# Shaping a minibinder against a ribosomal protein acetyltransferase

Target, SSU ribosomal protein S18P-alanine acetyltransferase (Terrabacteria group): MIFRKASTKDLPSLAELRWDFHFEDHQPEPKVSKEVFINEFTEYLENSLNTGKWTVFIAEDNGFIISHIYIRKIDKVPKPGSIHREYGYVTNVYTKPAYRNQGIGNKLIQRVRNFAGSEHFEFLIVWPSNRAINFYEKAGFKIHNEIMEFRFD

Starting binder, 63 residues: SKRREELEKEVEMLYEMLVEAFEQLISAIKSGKYSEEEIIGLFEDFRNTLVMYIRAVEELAKQ

This is the structural model for those sequences.
Amino acid sequence: MIFRKASTKDLPSLAELRWDFHFEDHQPEPKVSKEVFINEFTEYLENSLNTGKWTVFIAEDNGFIISHIYIRKIDKVPKPGSIHREYGYVTNVYTKPAYRNQGIGNKLIQRVRNFAGSEHFEFLIVWPSNRAINFYEKAGFKIHNEIMEFRFD
Amino acid sequence: SKRREELEKEVEMLYEMLVEAFEQLISAIKSGKYSEEEIIGLFEDFRNTLVMYIRAVEELAKQ
């Protein structure tokens, strides 16, 4: 099993996984065909991976992606004491059902932490589902109740 | 102390990850199955792990 950063050649496989994950989660029917979705997903992420806006960490077993985590780099407004200020938004944590409860997600989130730390990010944030809270806590995340939302729906 | 114990566990974990990242990189190079971009990504994983390992060791030494 190989743990690595995704490249642009991985994007069709990642699009397929994103499509399949949607149906595992009992989400509403898609508004687009699978073909349209794969094309839109690939186009969006190709640019984002090339610029470093998104980084995707994957676990690969025998050439197949079986788990992934996405991280988005977010720039903060500079201040006199720190010109380059960044943090990371962690999202889209997924492991195929057959590979769950084997420590794979933990290995991936540790790589996300190592990447963000080596890039000098100030912190990582996540909006976890209730089911994922324990996973993130074991990975060293702490609940910090200072985020406020205004919803338009 | 509780802080010292936490750092010791982190150092041990990072060391194990560092060994895994190195073995993964070498195996990928020897296989010839990976592109230059993919090999660079595996090297970056090793480098990122090394940076965090060094920081953890330095912090432990301050305890």

The binder's two helices face a site comprising the target's N-terminal segment, M1 to D10, and a helical stretch from K107 to H120. All structures and outcomes here come from computational prediction, with no assay behind them. Each variant changes the binder and is compared with the parent sequence, the best design so far.

## Helix 1 along the target helix

Variant 1. Does L14N+M17L+Q24S affect binding? L14 grazes target N114, M17 packs against target Q110 and R111, and Q24 lies on target I2 and F3, hydrogen-bonding to the F3 backbone.

Prediction: It seems to; binding improves, and this becomes the parent sequence. N14 hydrogen-bonds to target Q110 and N114, and L17 extends its packing to target K107, while S24 makes little contact. An amide facing amides and a leucine against long side-chain stems may outweigh that loss.

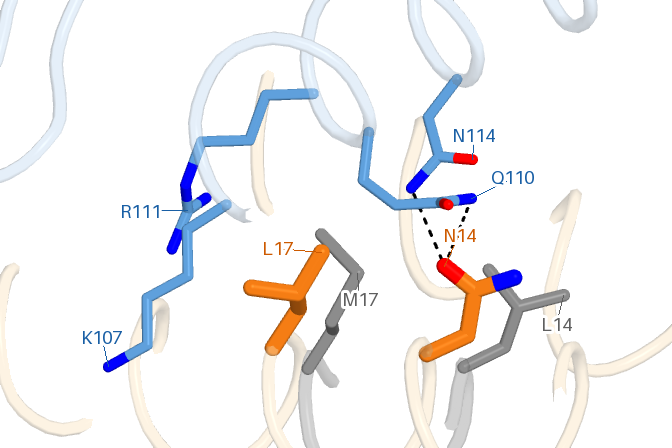
M17L and L14N near target K107, Q110, R111 and N114, with old side chains gray, new ones orange and target residues blue. In every panel, a dashed line is a polar contact in that particular model; the text follows the consensus of the predictions, so the two can differ.

Variant 2. Would L17Q+F22Y+S24Q outcompete the parent sequence? L17 rests on target K107, Q110 and R111, F22 has no stable contact, and S24 skims target M1 to F3.

Prediction: No, plausibly it would lose. Q24 regains its backbone bond and Y22 stays uninvolved. Q17 hydrogen-bonds to target N114 but leaves K107 and R111, so lost nonpolar packing may be the cost.

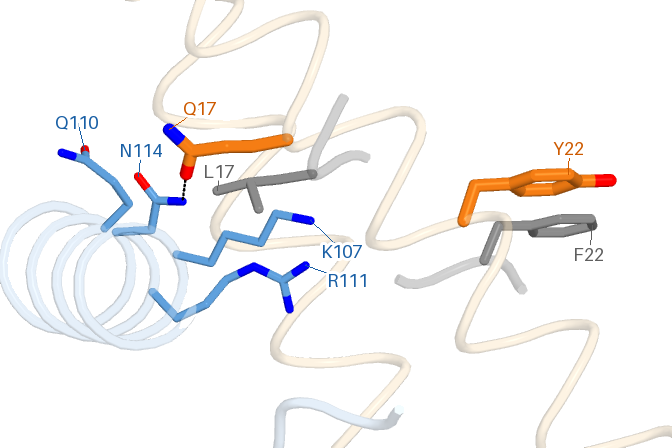
L17Q and F22Y, shown with target K107, Q110, R111 and N114.

Variant 3. What happens to binding with E10D+M13Q+A28R? E10 bonds to target Q110 and R113, M13 packs on target K107 and Q110, and A28 brushes target I2.

Prediction: Binding probably deteriorates sharply. No reliable complex emerges, so there are no new contacts to read. A shorter acid may fall short of target R113, but any of the changes could be responsible.

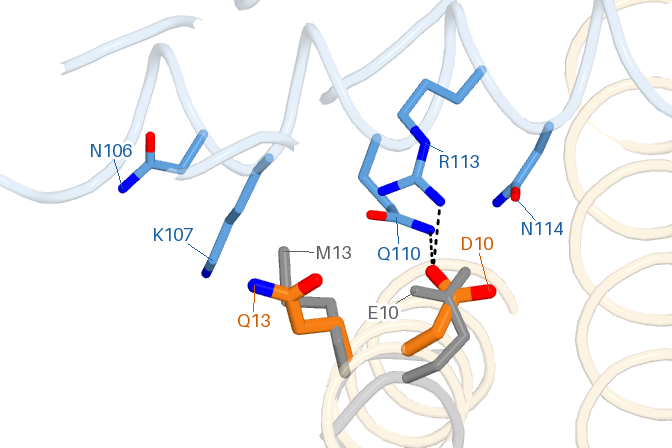
E10D and M13Q near target K107, Q110 and R113.

## The charged patch and its surroundings

Variant 4. Is binding impaired by S24Q+E38F+D45W? S24 skims the target's N-terminus. E38 forms salt bridges with target R4 and K9 and hydrogen-bonds to S7, close to the like-charged target D10. D45 pairs with target R111.

Prediction: Yes, severely. The binder's placement becomes uncertain. Bulky aromatic rings are presumably poor substitutes for acids facing basic residues.

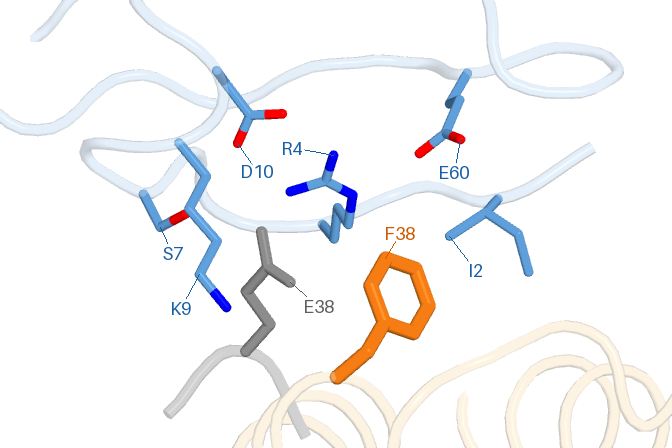
E38F near target R4, S7, K9 and D10.

Variant 5. Does E38Q+T49I+R55K improve binding, or is it a liability? E38 bridges target R4 and K9, T49 grazes target R111 and N114, and R55 hydrogen-bonds to the target G117 backbone.

Prediction: It is a major liability. I49 packs on target R111 and N114, but Q38 keeps only the bond to target S7, and K55 merely brushes target H120. Lost salt bridges and the lost backbone bond are both suspects.

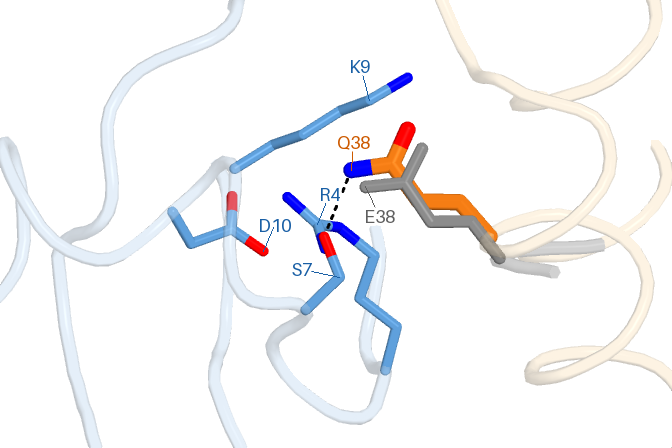
E38Q beside target R4, S7, K9 and D10.

Variant 6. Does S27K+E38Q+L42A affect binding? S27 grazes target I2, E38 sits among target R4, K9 and D10, and L42 packs on target R4.

Prediction: It seems to; binding improves, giving a new parent sequence. K27 packs on target I2, and Q38 lies against target R4 and K9 while hydrogen-bonding to D10. A42 makes only light contact, and binder S24 and G41 gain bonds to the backbone of target F3 and K5. Less bulk and less repulsion may allow a closer fit. E38Q also appears in variant 5, so its companions evidently matter.

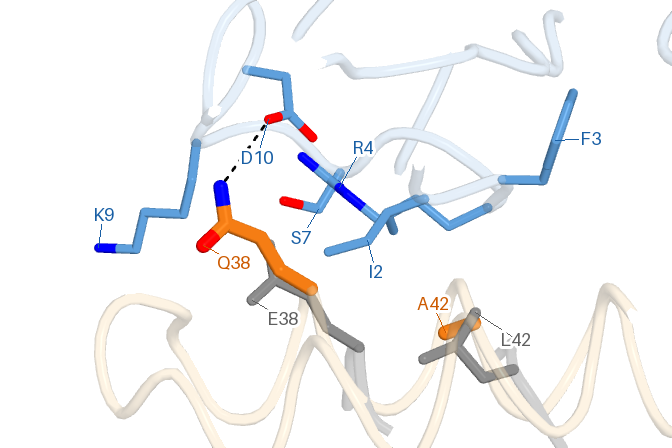
E38Q and L42A near target F3, R4, K9 and D10.

Variant 7. Would E10D+L17A+E37A outcompete the parent sequence? E10 pairs with target R113, L17 packs on target K107 and Q110, and E37 rests on target S7.

Prediction: No, plausibly it would lose. All three shorter side chains make only glancing contact, and binder M13 and N14 lose contacts with the target helix. That face seems to need side chains with enough reach.

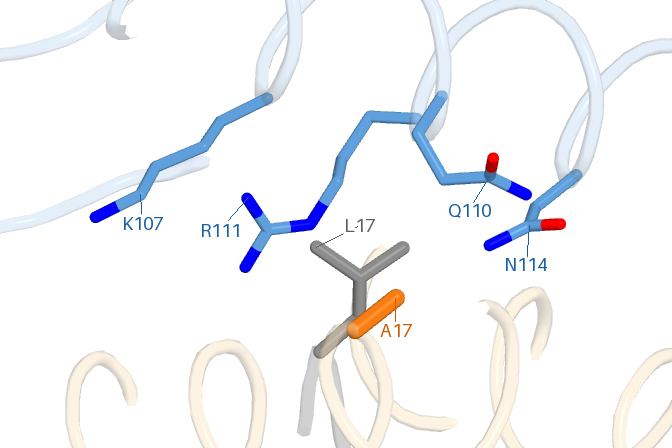
L17A opposite target K107, Q110, R111 and N114.

Variant 8. What happens to binding with K27S+Q38E+R55K? K27 packs on target I2, Q38 hydrogen-bonds to target D10, and R55 bonds to target H120 and the G117 backbone.

Prediction: Binding probably deteriorates greatly. S27 loses contact and K55 loses both bonds. E38 pairs with target R4 but approaches the acidic target D10 and E60, and the backbone bonds to target F3 and K5 vanish. Both ends of the interface appear to loosen.

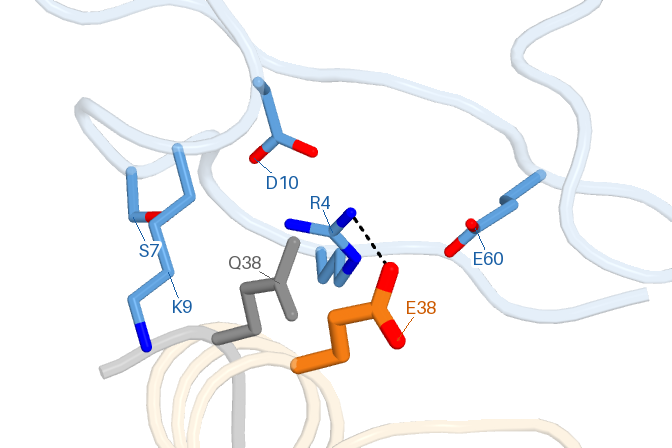
Q38E among target R4, K9, D10 and E60.

## Helix 2 from target R4 to S118

Variant 9. Is binding impaired by E37Y+E44Y+N48Y? E37 rests on target S7, E44 pairs with target K5, and N48 packs on target N114 and F115 and hydrogen-bonds to S118.

Prediction: Yes, badly. Y37 reaches target K9, Y44 lies on K5, and Y48 bonds to K5 and adds packing on F57. However, the K5 salt bridge and S118 hydrogen bond are gone, and helix 1 loses contacts. The large rings may shift the binder.

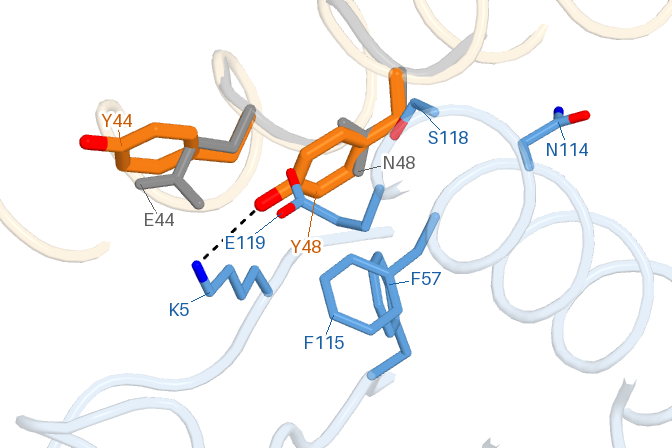
N48Y and E44Y near target K5, F57, F115 and S118.

Variant 10. Does S24Q+Q38E+M52G improve binding, or is it a liability? S24 bonds to the target F3 backbone, Q38 bonds to target D10, and M52 covers target N114 and G117.

Prediction: It is a serious liability. No dependable binding arrangement is found, so the cause is open. Glycine would remove methionine's packing and could destabilize helix 2, while E38 restores a charge near target D10.

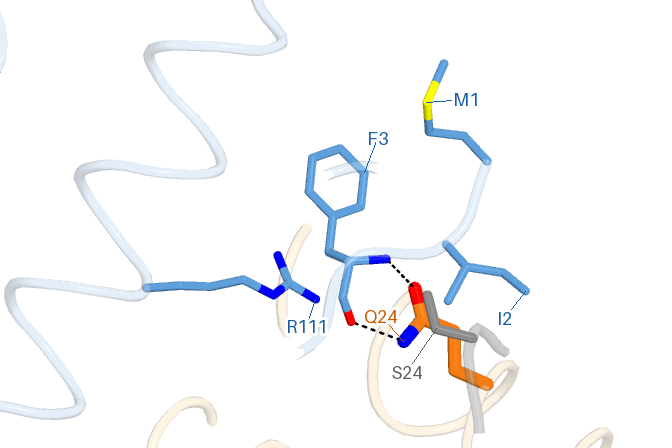
S24Q beside target M1, I2, F3 and R111.

Variant 11. Does A21G+N48H+V51I affect binding? A21 grazes target R111, N48 contacts target N114, F115 and S118, and V51 packs on target S118.

Prediction: It seems to; binding improves, and this variant becomes the parent sequence. H48 retains asparagine's contacts and adds packing and a hydrogen bond with target K5. I51 stays on target S118, and G21 still only grazes R111. Histidine's compact polar ring may suit the gap between the target's strand and helix, though its contribution is not isolated.

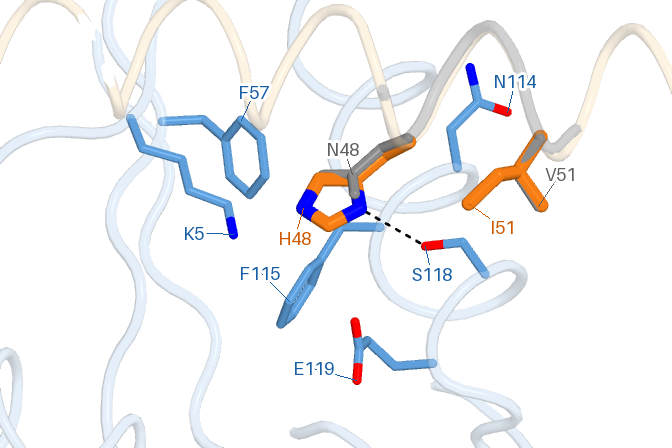
N48H and V51I near target K5, N114, F115 and S118.

Variant 12. Would V19I+Q38E+M52Q outcompete the parent sequence? V19 has no stable contact, Q38 touches target R4 and bonds to D10, and M52 packs on target N114, G117 and S118.

Prediction: No, plausibly it would lose by a wide margin. I19 remains uninvolved and Q52 leaves target S118. E38 gains a salt bridge with target R4 but replaces the D10 hydrogen bond with like-charge proximity, probably a poor trade.

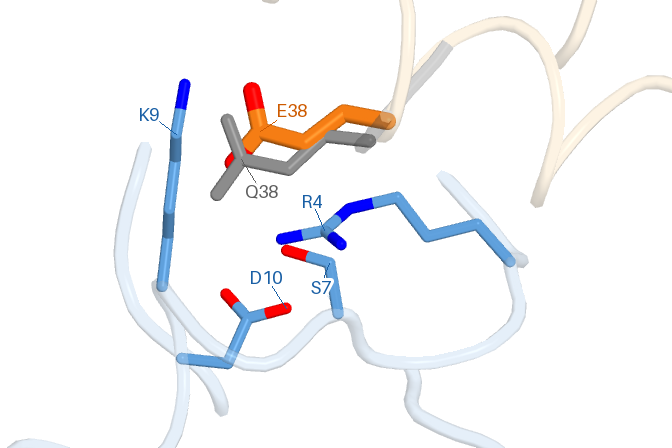
Q38E near target R4, S7, K9 and D10.

Variant 13. What happens to binding with N14L+Q38E+H48D? N14 hydrogen-bonds to target Q110 and N114, Q38 to target D10, and H48 to target K5 and S118.

Prediction: Binding probably deteriorates steeply. D48 pairs with target K5 and keeps the S118 bond, but L14 loses both hydrogen bonds and E38 again sits near target D10. Binder E10 also releases target Q110 and R113. The new salt bridges apparently cannot compensate.

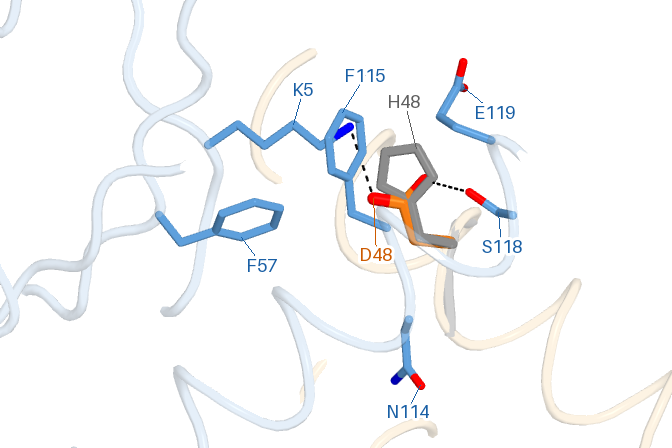
H48D near target K5, N114, F115 and S118.

## The helical face and its edges

Variant 14. Is binding impaired by L17Q+E37D+E44M? L17 packs on target Q110 and R111, E37 skims target S7 and K9, and E44 pairs with target K5.

Prediction: Yes, heavily. Q17 hydrogen-bonds to target Q110 and R111, and D37 pairs with K9, but M44 loses contact. Leucine's packing and the K5 salt bridge may be worth more than these gains.

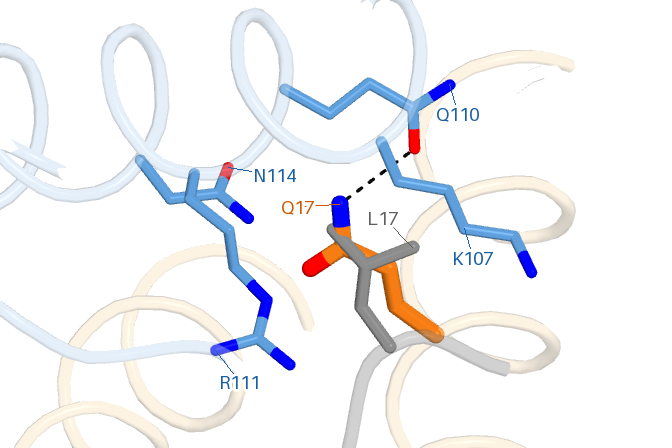
L17Q facing target K107, Q110, R111 and N114.

Variant 15. Does N14S+E37L+R55Y improve binding, or is it a liability? N14 bonds to target Q110 and N114, E37 skims target S7 and K9, and R55 bonds to the target G117 backbone.

Prediction: It is a large liability. S14 loses contact, L37 remains marginal, and Y55 packs on target H120 without the backbone bond. Serine is probably too short, and tyrosine a poor stand-in for arginine's flexible hydrogen-bond donor.

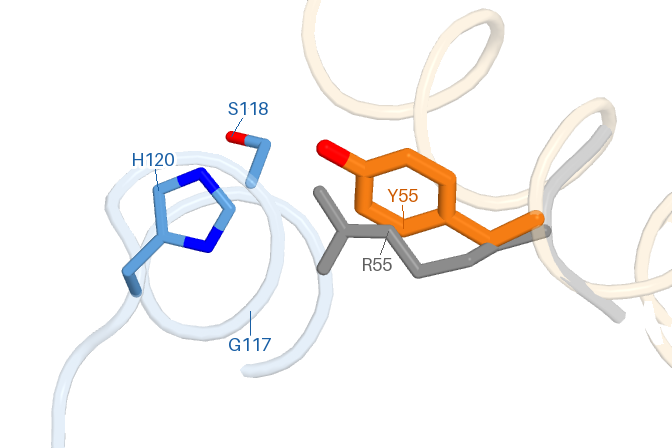
R55Y beside target G117, S118 and H120.

Variant 16. Does L17F+G41L+R55Y affect binding? L17 packs on target Q110 and R111, G41 forms a backbone-to-backbone bond with target K5, and R55 bonds to target G117.

Prediction: It seems to; binding weakens. F17 adds packing on target K107, L41 keeps its backbone bond and packs on target R4, K5 and S7, and Y55 bonds to target H120 instead of G117. Yet binder E10 and M13 lose their contacts, suggesting that added bulk displaces helix 1.

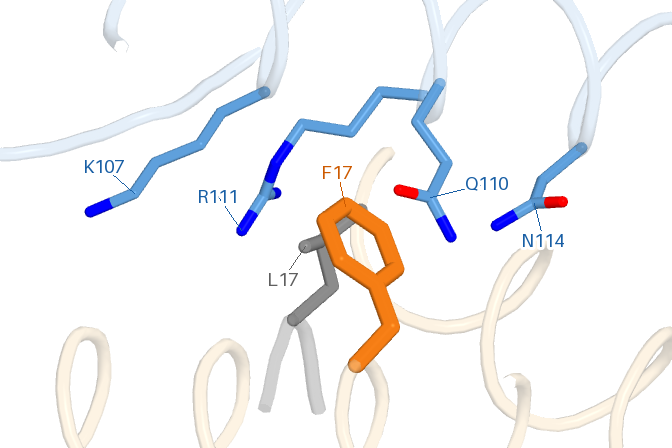
L17F against target K107, Q110, R111 and N114.

## What the target wants from a binder

The best design is variant 11, carrying L14N+M17L+A21G+Q24S+S27K+E38Q+L42A+N48H+V51I. It has a confidently modelled interface and is predicted to bind far better than the starting binder.

Final sequence: SKRREELEKEVEMNYELLVEGFESLIKAIKSGKYSEEQIIGAFEDFRHTLIMYIRAVEELAKQ

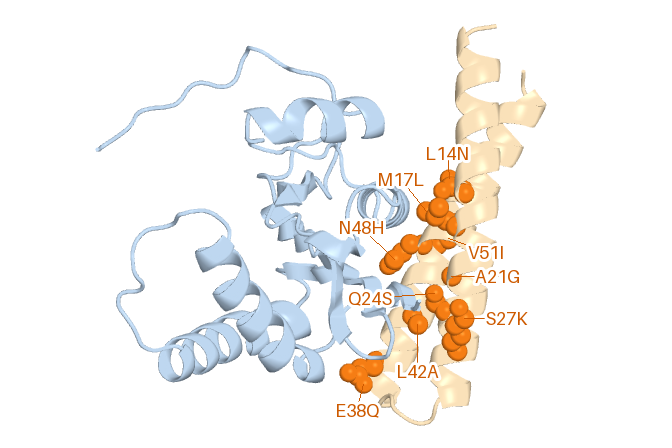
The final complex, with the target pale blue, the binder pale orange and side chains that differ from the start as orange spheres.

Every variant combines changes, so preferences at single positions remain inferences. On binder helix 1, the predictions favor a long acid at 10 for target R113, an amide at 14 for target Q110 and N114, and methionine at 13 and leucine at 17 for packing along the target helix. E20 pairs with target K107 and R111, while a small S24 and a long K27 meet the target's first strand.

On helix 2, they favor neutral glutamine at 38, between target R4 and D10, with small residues at 41 and 42. Acids at 44 and 45 meet target K5 and R111. Histidine at 48 links target K5 and S118, nonpolar I51 and M52 cover the target helix's end, and arginine at 55 reaches the G117 backbone.

The predictions argue against shortening binder positions 10, 14 or 17, making 17 polar, returning an acid to 38 in this design, replacing R55, or swapping interface acids for aromatic rings. Extra contacts at one position are no guarantee of a gain when others are lost across the interface.